Nanobody design against a Saccharomycetales YjgF-like protein

Target sequence: MSAKRSNSTITPVRTSQAPPPAASYSQAIKVNGFIYVSGQIPYTPDNKPLPEGATLAEQAEQVIQNVSNILEASNSSLNHIVKANIFLTDMQAQFGEFNQVYAKYFSEHKPARSCVAVKELPLGVPLEMEVVAVERDDTKL

Starting nanobody (VHH): QLQLVESGGGLVQAGGSMRLSCAASRNISTFPVGWHRQAPGKQRELVAKILTRSTIYADSVKGRFTISRDNTKNTVYLQMNSLKVEDTAVYYCAARDLKSGESYWGQGTQVTVSS

Predicted starting complex, target first:
């Protein structure tokens, strides 16, 4: 038996539980069982920065929550991430604090990871995280 | 697993104040936590949610209700001021494990606002 592959369906993902897109992009795209999540910044679902004086750790927590909320809306989870890309604006000042937060979520499930320094990020934020995940296996009823 | 126990509900006159507590059986510092309410004959609705340090409120409670958390006590609070009769409901605490996506709910606490 052979199954003829239909045209790939590209499904945008939208949730009110993460910051809305600021430009011409989707929070995530689902295709062929993969979820491609746009880079998340440490803004709240109301599209506001954290209160003044927020630490890098607190900003990393918000970024991971935004990723989690988008993945949940995509029938996925943090435990289904296969690749994480992290962008920091000051590697030496930020990497250790970021890693402490990251380990709270990814010490058991450990996706492939890149972490690089960049010159700047949108809105002057100190970090951004994008991920690729797989959809949950929900063939069970 | 994770158990959540709400407390602090009861009878209060309109215009009064009340503080609800949600005690977790273990550390929930990585869990977003929300308060929901269900009035008789209505669907359960989100009242307030705390995401790290950021908060989200239903429009009907903005300026009157405040959600906060004390991670050293594994407890989340809902301070309710300027209470109205329409705030009468069973209030539920819910926490979500961001890793798995699993949600945990308490049994609820009744808040009754009399005119």
């Amino acid at each position: 038996m052979s199954a003829k592959r239909s045209n790939s369906t590209i499904t945008p993902v939208r949730t009110s539980q993460a910051p809305p897109p600021a430009a011409s992009y989707s929070q995530a795209i689902k295709v062929n069982g993969f979820i491609y999540v746009s880079g998340q910044i440490p803004y709240t679902p109301d599209n506001k920065p954290l209160p003044e004086g927020a630490t890098l750790a607190e900003q990393a927590e918000q970024v991971i929550q935004n990723v989690s909320n988008i993945l949940e809306a995509s029938n996925s989870s943090l435990n289904h991430i296969v690749k994480a890309n992290i962008f920091l604006t000051d590697m030496q000042a930020q990497f250790g604090e970021f890693n402490q937060v990251y380990a709270k979520y990814f010490s058991e499930h450990k996706p492939a990871r890149s972490c690089v320094a960049v010159k700047e990020l949108p809105l002057g934020v100190p970090l951004e995280m994008e991920v690729v995940a797989v959809e949950r296996d929900d063939t069970k009823l | 697993q994770l158990q959540l126990v709400e407390s602090g509900g009861g009878l209060v006159q309109a215009g009064g104040s009340m503080r609800l507590s949600c005690a977790a059986s273990r550390n929930i510092s990585t869990f977003p936590v929300g308060w929901h309410r269900q009035a008789p004959g209505k669907q359960r609705e989100l009242v307030a949610k705390i995401l790290t340090r950021s908060t989200i409120y239903a429009d009907s409670v903005k300026g009157r209700f405040t959600i906060s958390r004390d991670n050293t006590k594994n407890t989340v609070y809902l301070q309710m001021n300027s209470l109205k009769v329409e705030d009468t409901a069973v209030y539920y605490c819910a926490a979500r494990d961001l890793k798995s996506g699993e949600s945990y709910w308490g049994q609820g606490t009744q808040v009754t606002v009399s005119s």

The site centres on a target helix carrying E58, E61, Q62, Q65, S68, N69 and E72, flanked by Q17, the stretch from S76 to H80, K104, Y105 and R136. Numbering is sequential along each chain and follows no antibody scheme. All structures and outcomes here are predictions from a structural model, unverified by experiment.

Each round mutates the reference, the best nanobody so far. Mutations come in pairs, so their separate effects can only be inferred.

1. T52S+S54G. In CDR2, T52 rests against target E58 and E61 and hydrogen-bonds to Q65, while S54 bonds to target Q62. The change is predicted to hurt binding, and the starting design remains the reference. No reliable pose emerges. Trimming both side chains may remove packing and loosen the loop.

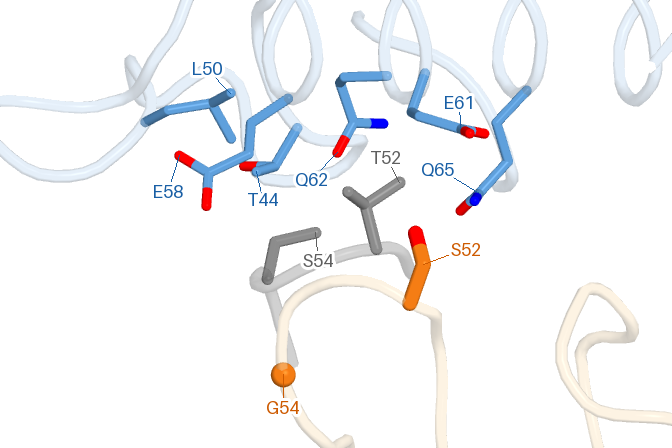
T52S+S54G near target E58, E61, Q62 and Q65, with old side chains gray, new ones orange and target residues blue. Throughout, dashed lines are the polar contacts of just the one model drawn; the discussion ignores those that don't recur across predictions.

2. L51S+L98N. L51 in CDR2 touches target P45 and Q65, and L98 in CDR3 lies against target Q65, S68 and Y105. In the model, the change seems to hurt. The variant cannot be placed with confidence, perhaps because these small polar residues cover less surface than the leucines.

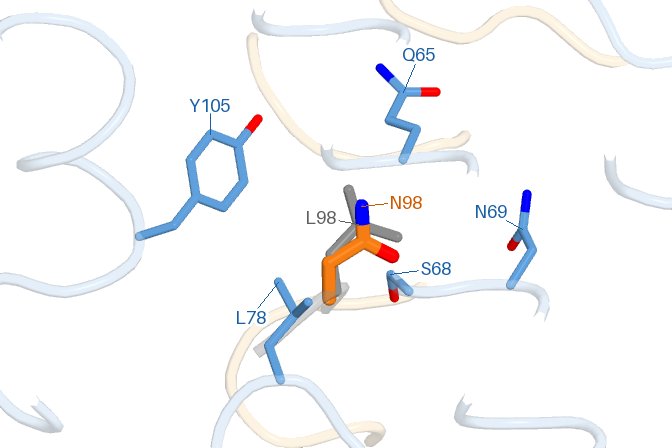
L98N, overlaid on the reference pose, near target Q65, S68 and Y105.

3. P32R+L51Y. P32 in CDR1 only grazes target Q65, and L51 touches target P45 and Q65. With both applied, predicted binding is enhanced, and the variant becomes the reference. R32 forms a salt bridge with target E72 and a hydrogen bond to N69. Y51 lies over target Q65 and N69 and bonds to Q17. The longer reach into this polar surface probably outweighs the contacts lost by binder S54, I56 and G101.

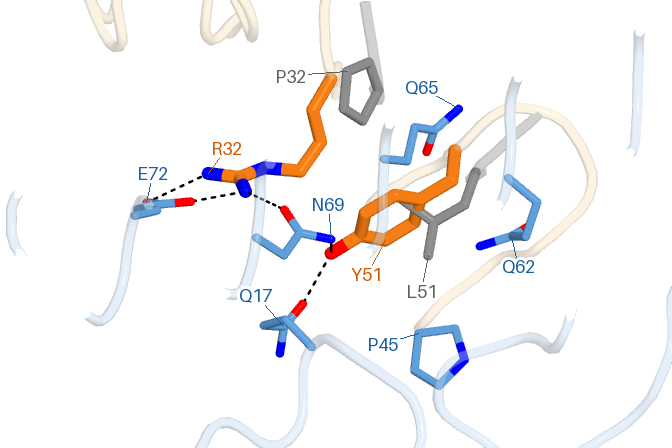
P32R+L51Y near target Q17, Q65, N69 and E72.

4. T52V+R96Y. T52 touches target E61. R96 in CDR3 pairs with target E72 but sits close to the positive R136. Binding-wise, the variant is predicted to be improved, and it is carried forward. V52 contacts target E58 and E61, and Y96 rests on target E72. Y51 gains hydrogen bonds to target E61 and Y105, and L98 gains a backbone bond with target L78. Since binder R32 already pairs with E72, tyrosine may relieve repulsion at little cost.

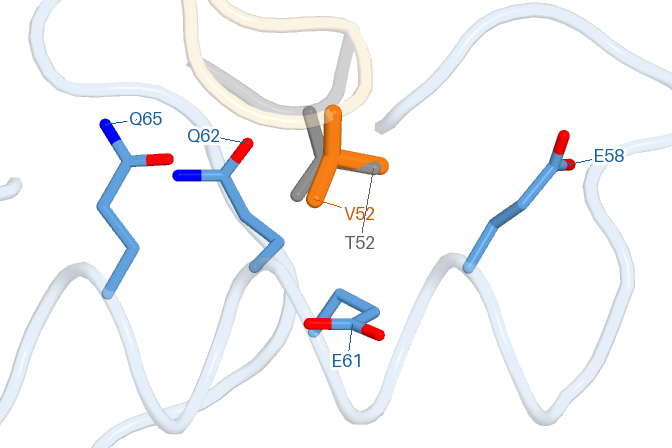
T52V near target E58, E61, Q62 and Q65.

5. R53V+L98Q. R53 in CDR2 touches target P51 and forms a salt bridge with E58. L98 touches target S68 and shares a backbone bond with L78. The change is predicted to help binding, and both mutations join the reference. V53 still packs against target E58, while Q98 keeps the leucine's contacts and adds a hydrogen bond to target S68. Y51 trades its bonds to target E61 and Y105 for one to N69, which binder R32 releases. Matching an amide to the serine hydroxyl plausibly contributes to the gain.

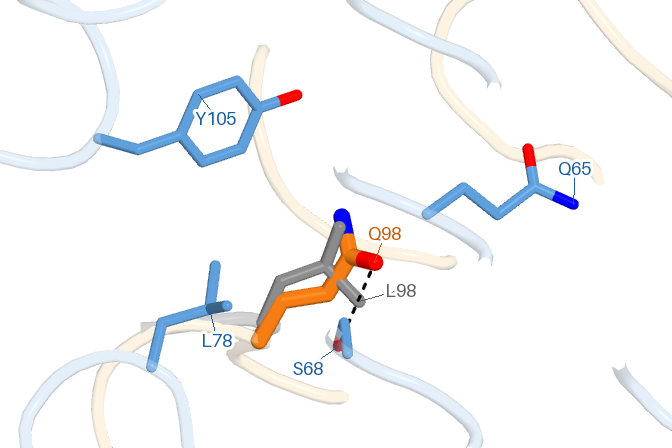
L98Q near target Q65, S68, L78 and Y105.

6. S54N+S100Y. S54 now bonds to target Q65, and S100 in CDR3 brushes target S77, N79, H80 and R136. The change seems to hurt modelled binding badly. N54 bonds to target Q62 instead, Y100 reaches target N79 and E108, and Y51 stops packing against target N69. The new contacts may not repay the disturbance along the helix.

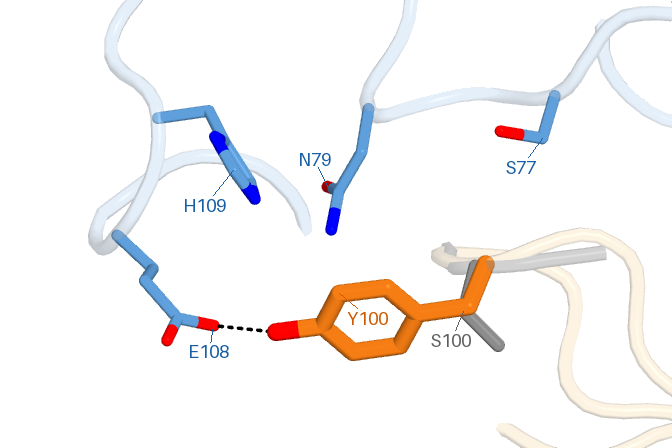
S100Y near target S77, N79, E108 and H109.

7. Y96P+G101N. Y96 rests on target E72, and the G101 backbone bonds to target R136. With both applied, binding is expected to be sharply reduced. The model finds no dependable pose. Adding a proline and removing a glycine both restrict the backbone, which may distort CDR3.

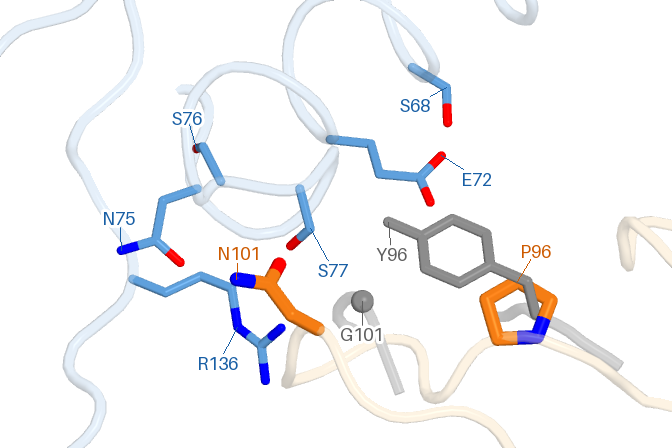
Y96P+G101N, overlaid on the reference pose, near target E72, S77 and R136.

8. Y51Q+Y96F. Y51 covers target Q65 and N69 and bonds to the latter, while Y96 touches target E72. Binding-wise, the variant is predicted to be severely impaired. F96 keeps its contact, but Q51 retains only target Q65, and binder S54 and G101 lose their hydrogen bonds. Glutamine may be too small to span the helix surface as tyrosine does.

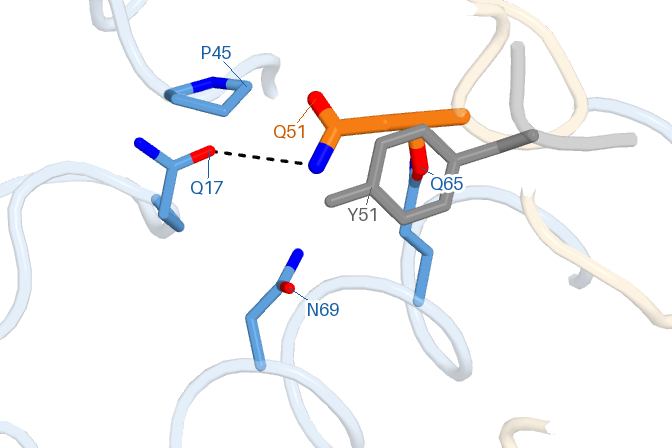
Y51Q near target Q17, P45, Q65 and N69.

9. Y96H+E102V. Y96 lies against target E72, and E102 in CDR3 forms a salt bridge with target R136. The change is predicted to hurt binding greatly. H96 adds a hydrogen bond to target E72, but V102 has no lasting contact. Y51 also lets go of target N69, and K49 of target Q17. The lost charge pair is a likely contributor.

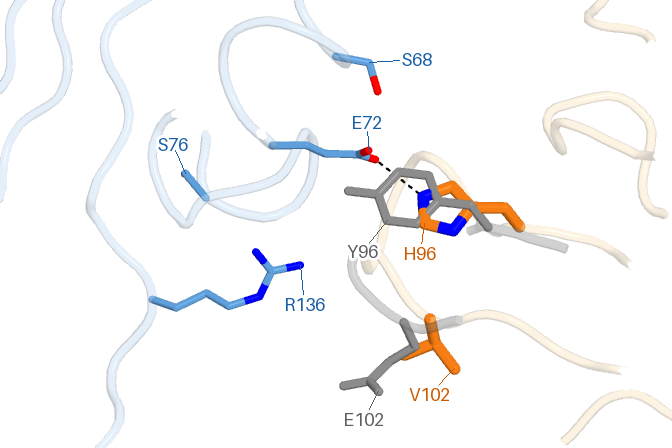
Y96H+E102V near target S68, E72, S76 and R136.

10. T30V+K49R. T30 in CDR1 sits against target K104 and Y105, and K49 in CDR2 bonds to target Q17. In the model, the change seems to hurt a great deal. Both new residues keep those contacts, and only the packing of Y51 against target N69 disappears. The contacts do not explain so large a drop.

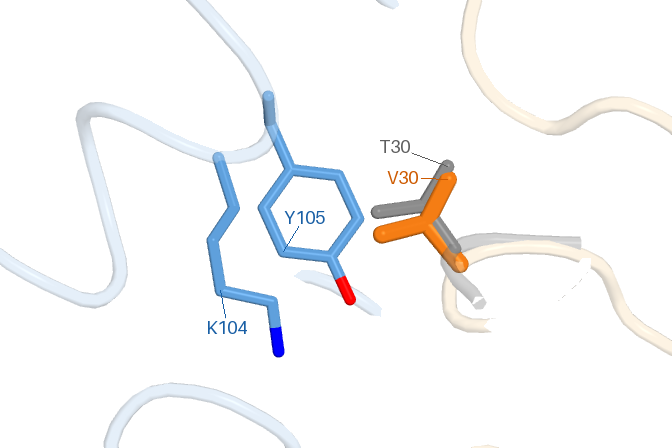
T30V near target K104 and Y105.

11. Y51F+Y96F. Y51 contacts target Q65 and N69, and Y96 contacts target E72. With both applied, computed binding is greatly reduced. The rings still touch target Q65 and E72, but F51 loses target N69 and S54 loses its bond to target Q65. Only two hydroxyls are removed, so at least one appears important, more likely the hydrogen-bonding one on Y51.

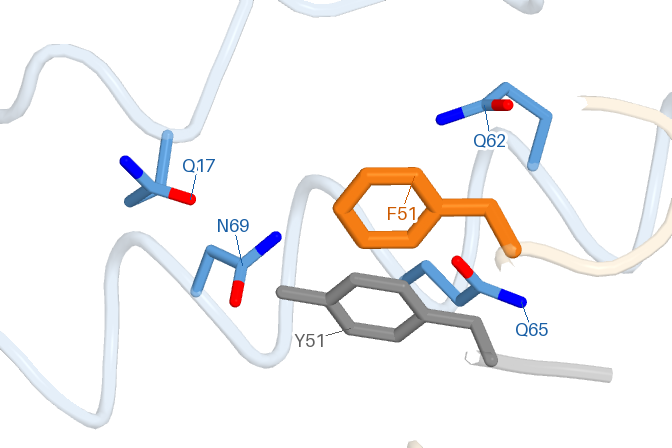
Y51F near target Q17, Q62, Q65 and N69.

12. S54Q+G101D. S54 bonds to target Q65, and the G101 backbone to target R136. Binding-wise, the variant is heavily impaired in the model. Q54 bonds to target Q17, while D101 touches target S77 and N79 and pairs with R136. The nanobody shifts, breaking the bonds from K49 to target Q17 and from Y51 to target N69. The larger side chains may not fit the previous pose.

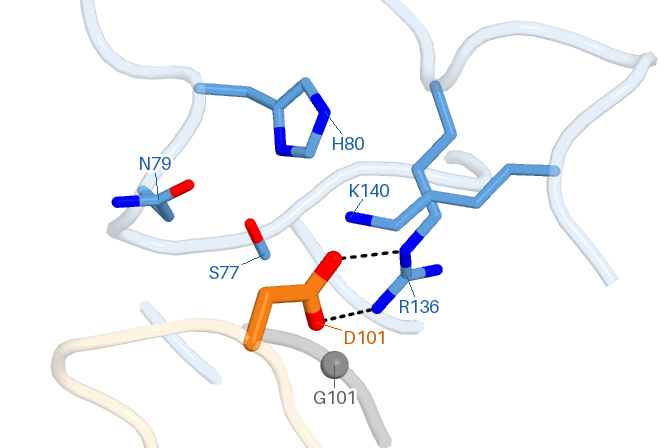
G101D near target S77, N79, H80 and R136.

13. Y96W+S100R. Y96 rests on target E72, and S100 makes only glancing contact. The change is expected to hurt binding severely. R100 forms a salt bridge with target E108, but W96 has no stable partner, and binder K49 and G101 lose their hydrogen bonds. The added bulk may unseat CDR3.

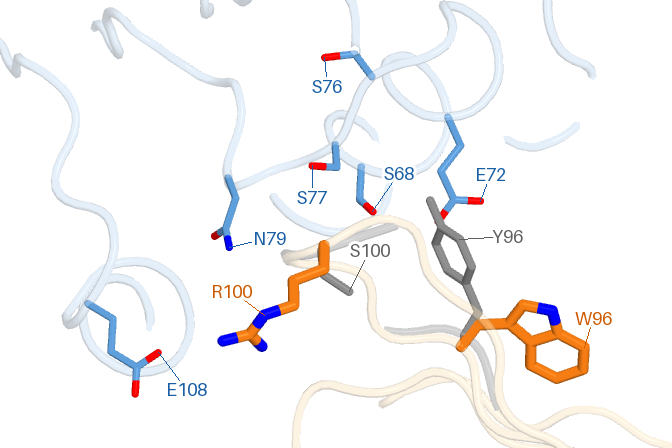
Y96W+S100R near target E72, S77, N79 and E108.

14. Y96R+Q98M. Y96 touches target E72, and the Q98 side chain bonds to target S68. The change seems to hurt predicted binding. R96 pairs with target E72 and bonds to the S76 backbone, but again lies near R136. M98 packs against target Q65 and S68 without the side-chain bond. Charge repulsion and the missing amide could both contribute.

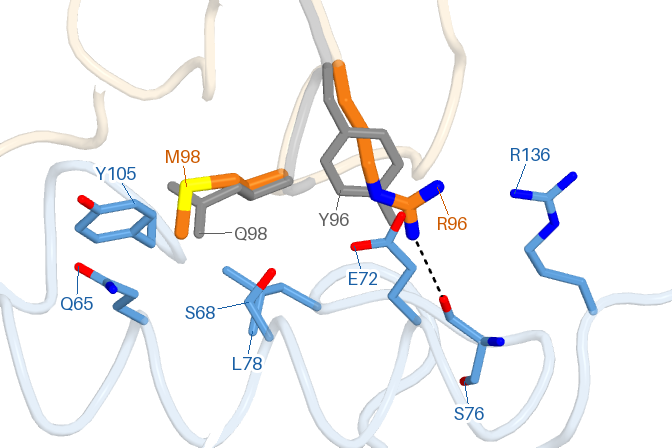
Y96R+Q98M near target Q65, S68, E72, S76 and R136.

15. Y96R+S100Q. Y96 lies on target E72, and S100 skims the surface around target N79. With both applied, modelled binding is reduced. R96 makes the same contacts as in round 14, while Q100 hardly engages. This points toward arginine as the cost, probably through its closeness to target R136.

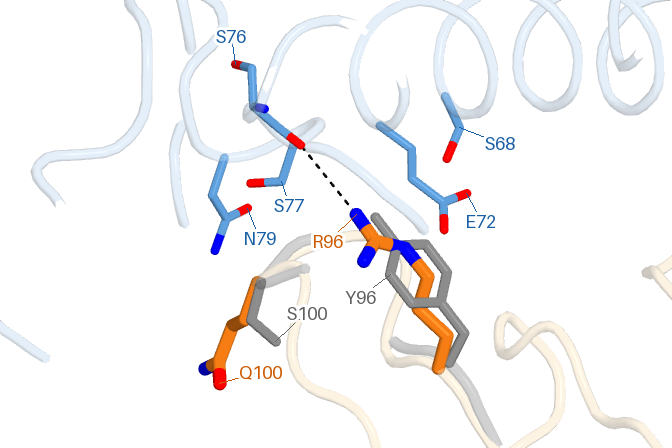
Y96R+S100Q near target E72, S76, S77 and N79.

16. K99H+E102W. K99 in CDR3 bonds through its backbone to target S77 and N79, touches Y105 and bonds to the K104 backbone. E102 pairs with target R136. Binding-wise, the variant is predicted to be strongly impaired. Its placement is uncertain. Histidine probably lacks lysine's reach, and tryptophan cannot replace the salt bridge.

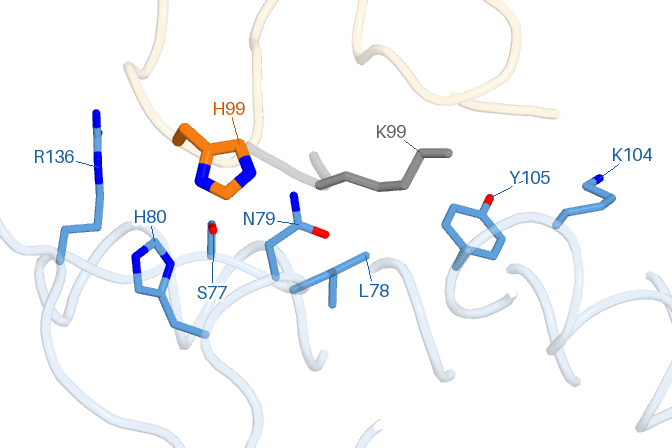
K99H, overlaid on the reference pose, near target S77, N79, K104 and Y105.

17. T30P+Y51T. T30 touches target K104 and Y105, and Y51 spans target Q65 and N69. The change is computed to hurt binding badly. No trustworthy pose results. Proline may reshape CDR1, and threonine is likely too short to stand in for tyrosine.

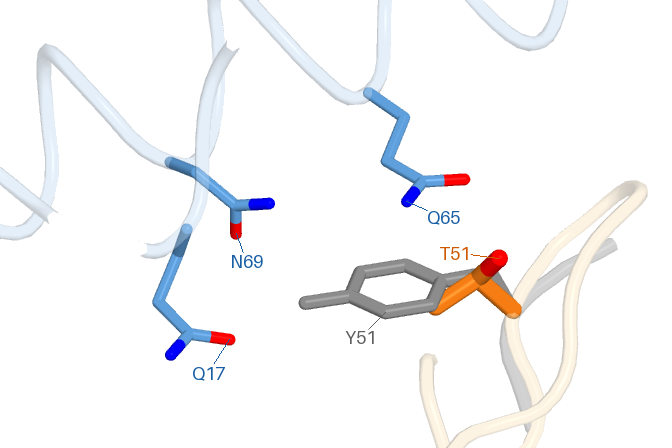
Y51T, overlaid on the reference pose, near target Q17, Q65 and N69.

18. R32K+K99N. R32 pairs with target E72, and K99 links target S77 and N79 with K104 and Y105. The change seems to hurt predicted binding severely. The model does not settle on a pose. Both replacements are shorter and may fall short of their partners, even though K32 keeps the charge.

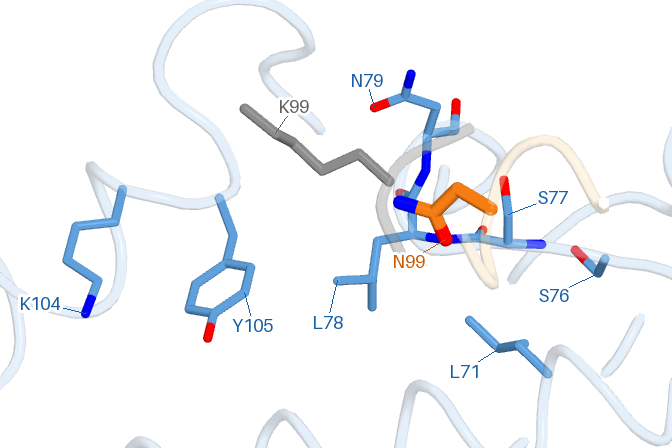
K99N, overlaid on the reference pose, near target S77, N79, K104 and Y105.

The best design is the round 5 variant, carrying P32R+L51Y+T52V+R53V+R96Y+L98Q. It is predicted to bind far better than the starting nanobody, with moderate confidence in the modelled interface.

Final sequence: QLQLVESGGGLVQAGGSMRLSCAASRNISTFRVGWHRQAPGKQRELVAKIYVVSTIYADSVKGRFTISRDNTKNTVYLQMNSLKVEDTAVYYCAAYDQKSGESYWGQGTQVTVSS

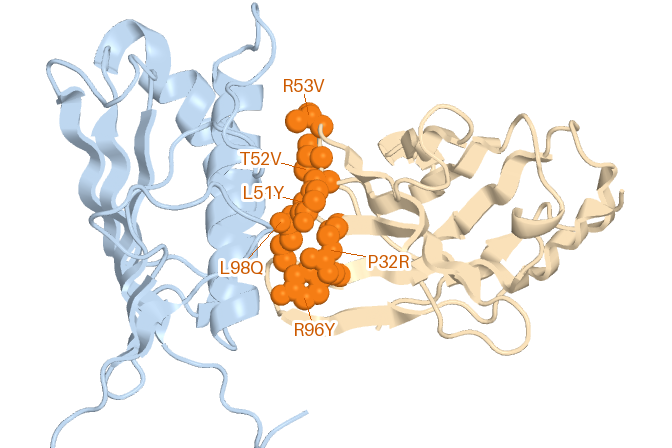
The final complex, with the target pale blue, the nanobody pale orange and side chains that differ from the start as orange spheres.

The predictions favor a binder that combines packing with polar contacts along the target helix. That means arginine at 32 for target E72, tyrosine at 51 for target Q65 and N69, and glutamine at 98 for target S68. Valines at 52 and 53 suit target E61 and E58, and a neutral tyrosine at 96 covers target E72 without repelling R136. Beside the helix, they favor keeping K99 against target S77, N79, K104 and Y105, and E102 paired with target R136.

They also favor leaving binder T30 and K49 alone and keeping S54, S100 and G101 as they are, though all of this evidence comes from paired mutations. They argue against stripping the hydroxyls from Y51 and Y96, placing a positive charge at 96, and adding bulk to gain peripheral contacts at the expense of existing ones.